# Tuning a nanobody against an HxlR-type domain

The starting design was a 113-residue nanobody, resting its three CDR loops and some framework against a largely helical face of an HxlR-type helix-turn-helix protein from a Thermoplasmata archaeon.

Target: MKTARALPGSPPCDFEATFELLGQKHVLVILRALLEKSPRRFNELQESVSVNTATLSDRLKRLENLGIIQRRALAVAPRRIEYRLTPMGRDLLKIFRTMMEWRRKYSAGTASRERMSRTRARPSPG

Starting nanobody: EVQLVESGGGVVQPGGSLRLSCVASRIDVSETFMAWYRQTPGNQRDWLATISLGGGTSYADSVKGRFTVSRDNAKNTVYLQMNSLRPEDTALYYCRDNVNDYWGQGTLVTVSS

All structures and binding effects here were computed, not measured. Numbering is sequential along each chain, and mutated positions always belong to the nanobody.

The nanobody's F33, L53 and V99 surrounded target L93. Its E31 paired with target R97, while its T50 and N98 hydrogen-bonded to the target backbone around E36. Each variant was compared with the working design, the best one so far.

## L to F at position 53, N to K at position 98

Predicted affinity fell sharply after these mutations, and the model found no reliable pose. L53 in CDR2 had packed against target L93, F96, R97 and M100, while N98 in CDR3 had bonded to the backbone of target L35 and E36. Crowding or lost hydrogen bonds could have been responsible.

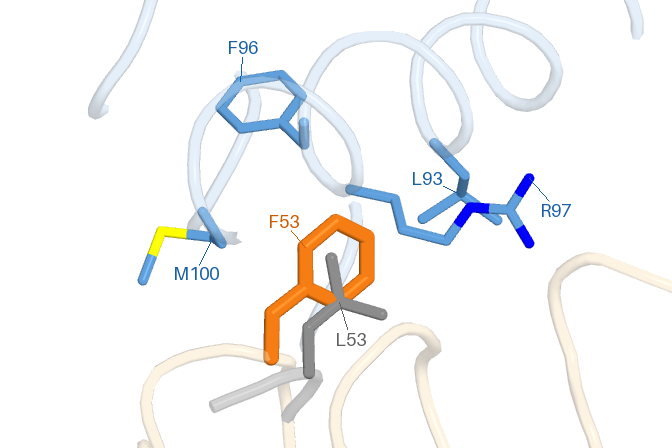
L to F at position 53 beside target L93, F96, R97 and M100, with the old side chain gray, the new one orange and the target blue. Each close-up shows one of several predicted models, with close polar atoms joined by dashes; the text follows the consensus of the predictions, so the two can differ.

## E to S at position 31, F to S at position 33, S to G at position 58

The predicted binding outlook was strongly negative, with no convincing placement. The first two mutations, in CDR1, removed the charge paired with target R97 and the ring lying against target R32, L35, E36 and L93. S58 in CDR2 had only grazed target E36, so the CDR1 losses seemed likelier causes.

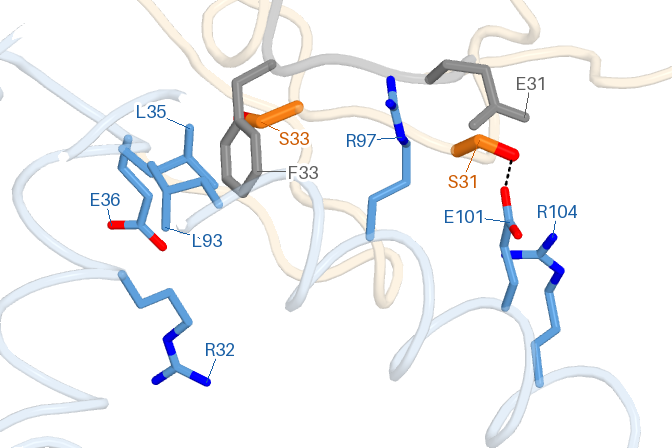
F to S at position 33 and E to S at position 31, with target R32, L35, E36, L93 and R97.

## S to Y at position 52

Grafting this mutation onto the working design greatly loosened its modelled grip. S52 in CDR2 had just brushed target R32. The variant had no dependable pose, perhaps because a bulky ring did not fit there.

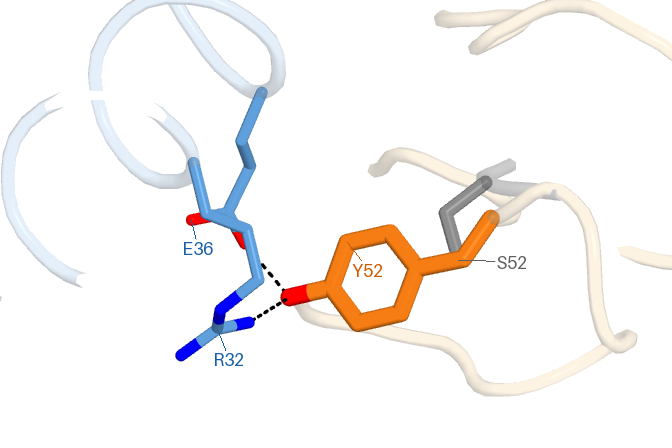
S to Y at position 52 near target R32 and E36.

## R to K at position 96

Modelled with the target, this variant seemed about as good a binder and was not adopted. Lysine lost the CDR3 arginine's hydrogen bond to the backbone of target S38 and made no lasting contact, suggesting that bond was dispensable.

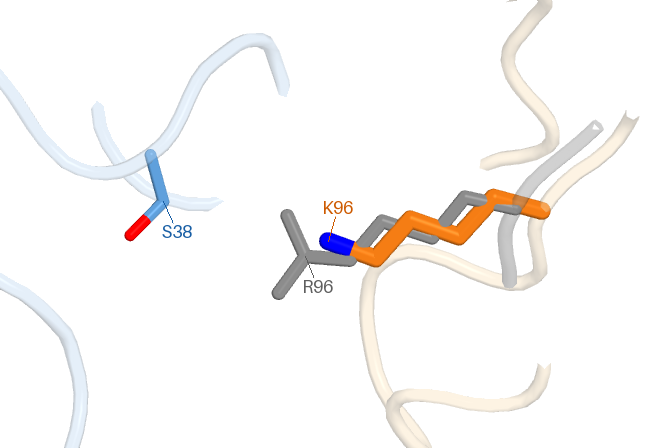
R to K at position 96 near target S38.

## F to M at position 33, V to W at position 99

With these introduced, the predicted complex was about as tight, and the working design stayed. M33 kept target R32 and L35 but lost E36 and L93. W99 in CDR3 newly reached target K94 and R97, while the nanobody's E31 switched its salt bridge to target R104. Gains and losses may have cancelled.

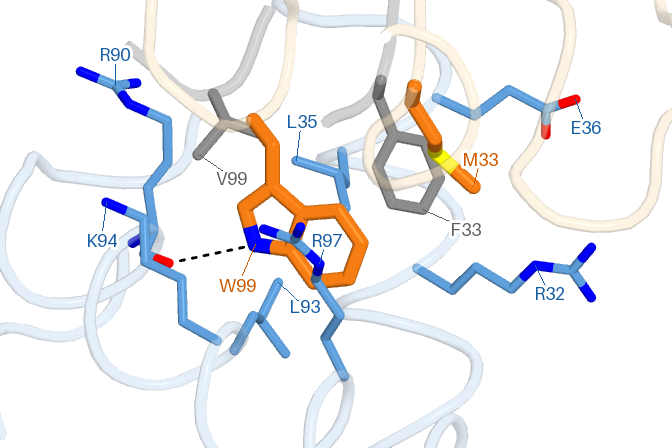
V to W at position 99 and F to M at position 33, with target R32, L35, L93, K94 and R97.

## G to W at position 54

Predicted affinity improved, and this became the working design. Glycine in CDR2 had scarcely reached target M100, whereas tryptophan packed against target R32, F96 and M100. Covering that largely greasy surface probably outweighed the contacts lost between nanobody L53 and target F96, and between nanobody R96 and target S38.

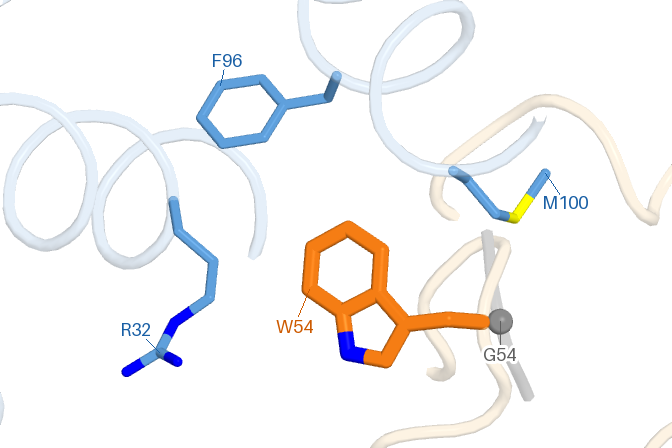
G to W at position 54 beside target R32, F96 and M100.

## T to R at position 32, F to T at position 33, S to D at position 58

The computed outlook for binding was far poorer, and no trustworthy pose emerged. T32 in CDR1 and S58 had only skimmed target L93 and E36, respectively. Losing the F33 ring was a plausible cause, though an aspartate near acidic target E36 or the bulky arginine could also have hurt.

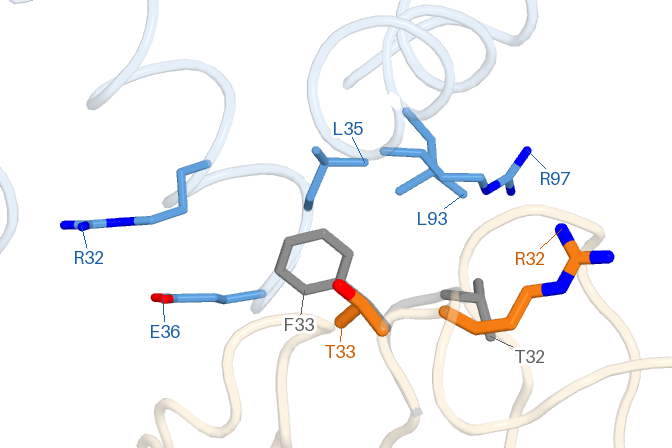
F to T at position 33 and T to R at position 32, laid onto the earlier pose near target R32, L35, E36 and L93.

## E to I at position 31, N to V at position 98

This pair greatly weakened the predicted grip and left the placement uncertain. Hydrophobic side chains could reproduce neither the salt bridge to target R97 nor asparagine's hydrogen bonds to the backbone of target L35 and E36. Neither mutation was tested alone.

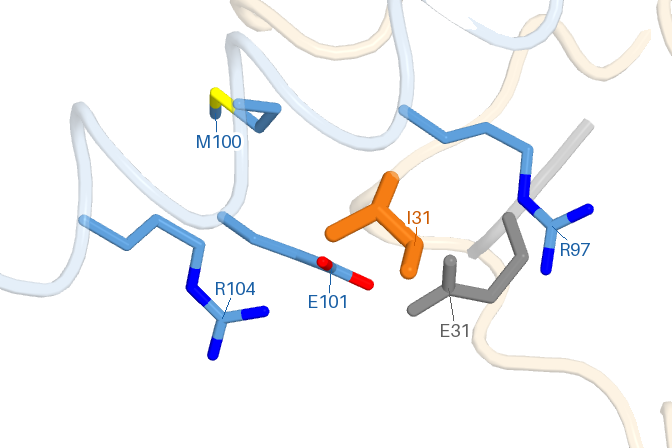
E to I at position 31 near target R97, M100, E101 and R104.

## T to A at position 50, S to H at position 58

In the model, this variant looked like a weaker binder. A50 in CDR2 still touched target E36 but lacked the hydroxyl to bond with its backbone. H58 gained packing and a hydrogen bond with that same glutamate, apparently without compensating.

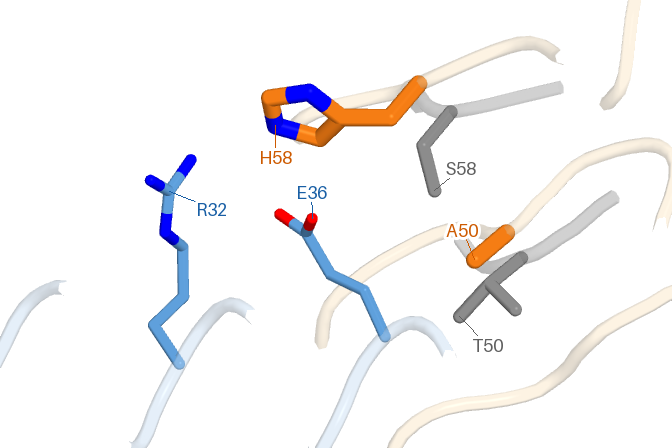
S to H at position 58 and T to A at position 50, near target R32 and E36.

## L to M at position 53

When methionine was introduced, the predicted complex was weaker. Leucine had packed against target R97 and M100, while methionine touched target L93 and R97. Giving up target M100 may have been the cost.

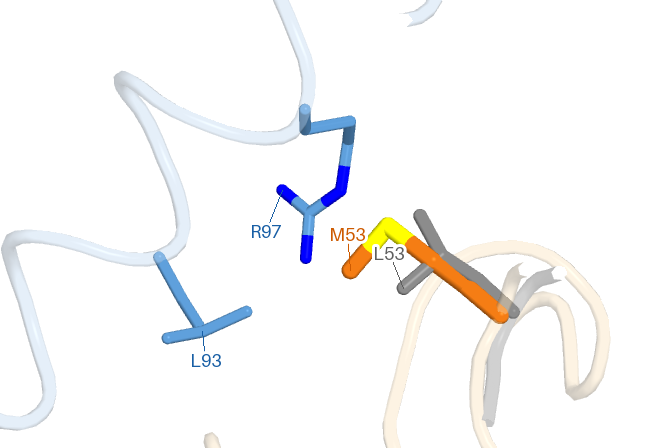
L to M at position 53 near target L93 and R97, with the old binder laid onto the new pose.

## E to D at position 31

Computed affinity was essentially unchanged, so glutamate stayed. The shorter aspartate lost the salt bridge to target R97 but kept the packing, gained a backbone hydrogen bond and eased the like-charge approach to target E101. That bridge seemed replaceable.

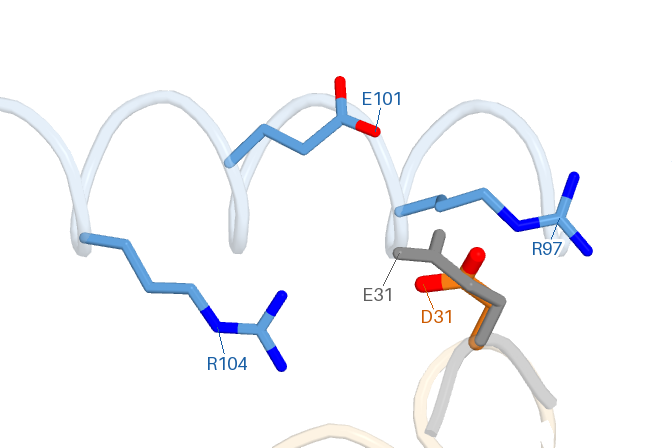
E to D at position 31 near target R97, E101 and R104.

## F to I at position 33, T to R at position 50, S to R at position 58

The predicted outlook was much worse, with no credible pose. Arginines might seem to suit target E36, but two long side chains may have crowded it. The variant also sacrificed the F33 ring and the T50 hydrogen bond, so the cause remained open.

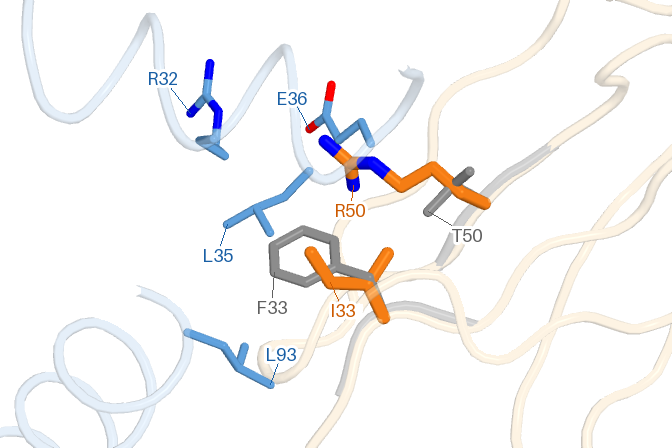
F to I at position 33 and T to R at position 50, laid onto the earlier pose near target R32, L35, E36 and L93.

## L to M at position 53, V to L at position 99, N to D at position 100

Adding these tightened the modelled grip, and all three were carried forward. V99 had touched target R90 and L93, while the longer L99 packed against target L35, L93, K94 and R97. D100 turned an idle CDR3 position into a salt-bridge partner for target K94 and R97, and the nanobody's E31 moved to target R104.

This time M53 kept target M100 and added F96. Since methionine alone had been unfavorable, the CDR3 pair probably supplied the gain or changed how it sat.

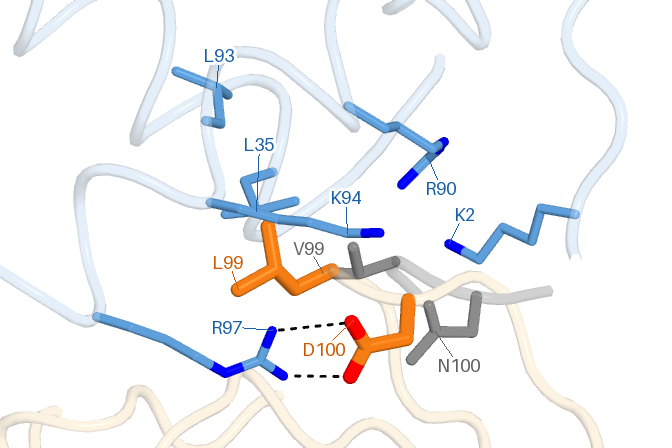
V to L at position 99 and N to D at position 100, with target L35, R90, L93, K94 and R97.

## S to D at position 52, W to G at position 54

This variant was modelled as a stronger binder and became the working design. Previously idle position 52 formed a salt bridge with target R32, while restoring glycine gave up packing on target F96 and M100.

The pose shifted, bringing the backbones of nanobody S30 and M53 into hydrogen bonds with target R104, and nanobody S58 into one with target E36. Tryptophan had helped earlier, so its removal may have paid off only alongside the aspartate.

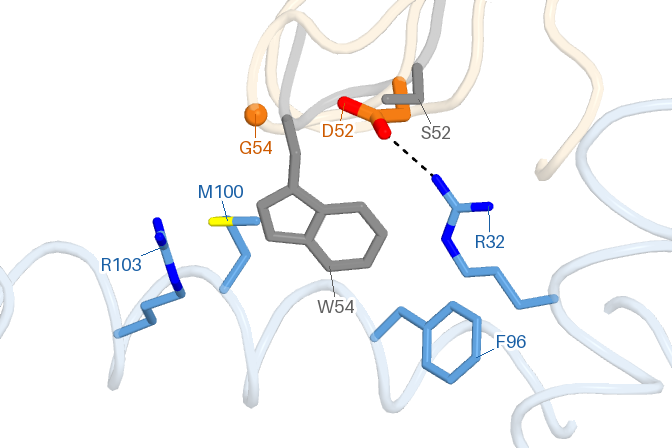
W to G at position 54 and S to D at position 52, with target R32, F96 and M100.

## L to Y at position 99

With tyrosine in place, the predicted complex was far weaker. It retained target L35, L93 and K94 and bonded to the L93 backbone, but lost target R97 as the pose moved. The ring may have disturbed this fit, although tryptophan had been tolerated in an earlier combination.

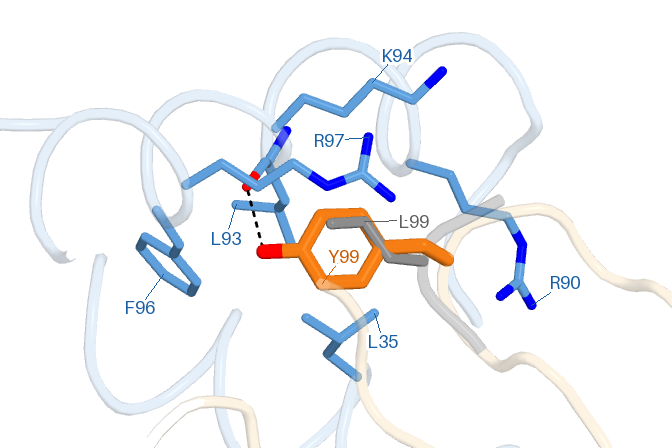
L to Y at position 99 among target L35, L93, K94 and R97.

## S to A at position 30, R to L at position 96, L to W at position 99

Predicted affinity dropped steeply. The pose shifted, and A30 in CDR1 lost the backbone hydrogen bond to target R104. Yet L96 removed a like charge near target R90, and W99 kept leucine's partners while adding R90. The contacts did not explain so large a loss.

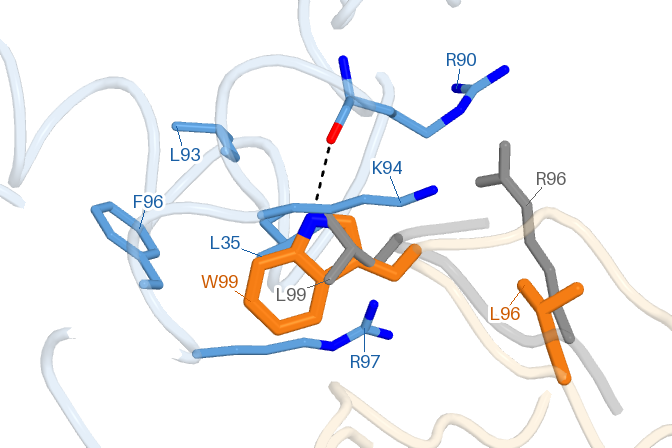
L to W at position 99 and R to L at position 96, with target L35, R90, L93, K94 and R97.

## What this target wants

The best design carried D52, M53, L99 and D100. It had a confidently modelled interface and was predicted to bind far better than the start.

Final nanobody: EVQLVESGGGVVQPGGSLRLSCVASRIDVSETFMAWYRQTPGNQRDWLATIDMGGGTSYADSVKGRFTVSRDNAKNTVYLQMNSLRPEDTALYYCRDNLDDYWGQGTLVTVSS

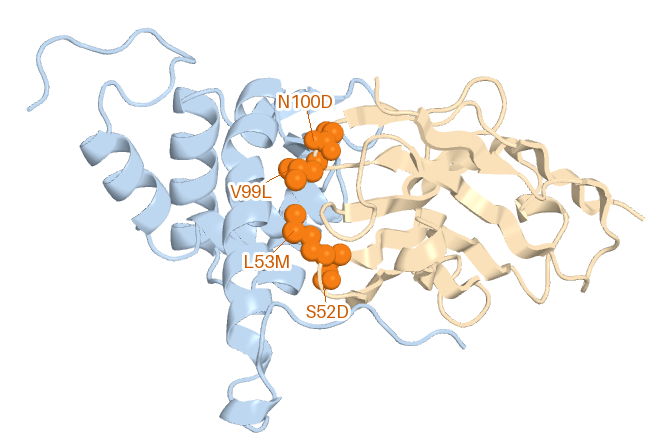
The final complex, with the target pale blue, the nanobody pale orange and side chains differing from the start as orange spheres.

The predictions favor a hydrophobic center flanked by acids. In the center, nanobody F33 covered target R32, L35 and E36, M53 covered target F96, R97 and M100, and L99 reached target L35 and L93. Around them, nanobody D52, D100 and D101 paired with target R32, R97 and R90, respectively. Small polar side chains at nanobody positions 50, 58 and 98 supplied hydrogen bonds around target E36.

The predictions argue against tyrosine at nanobody position 52, or at 99 in the final pose. Shrinking F33 to serine, threonine or isoleucine, or replacing T50 or N98, also fared poorly, though always alongside other mutations. Positions 53 and 54 appeared to depend on context, so they are best judged together with the rest of the interface.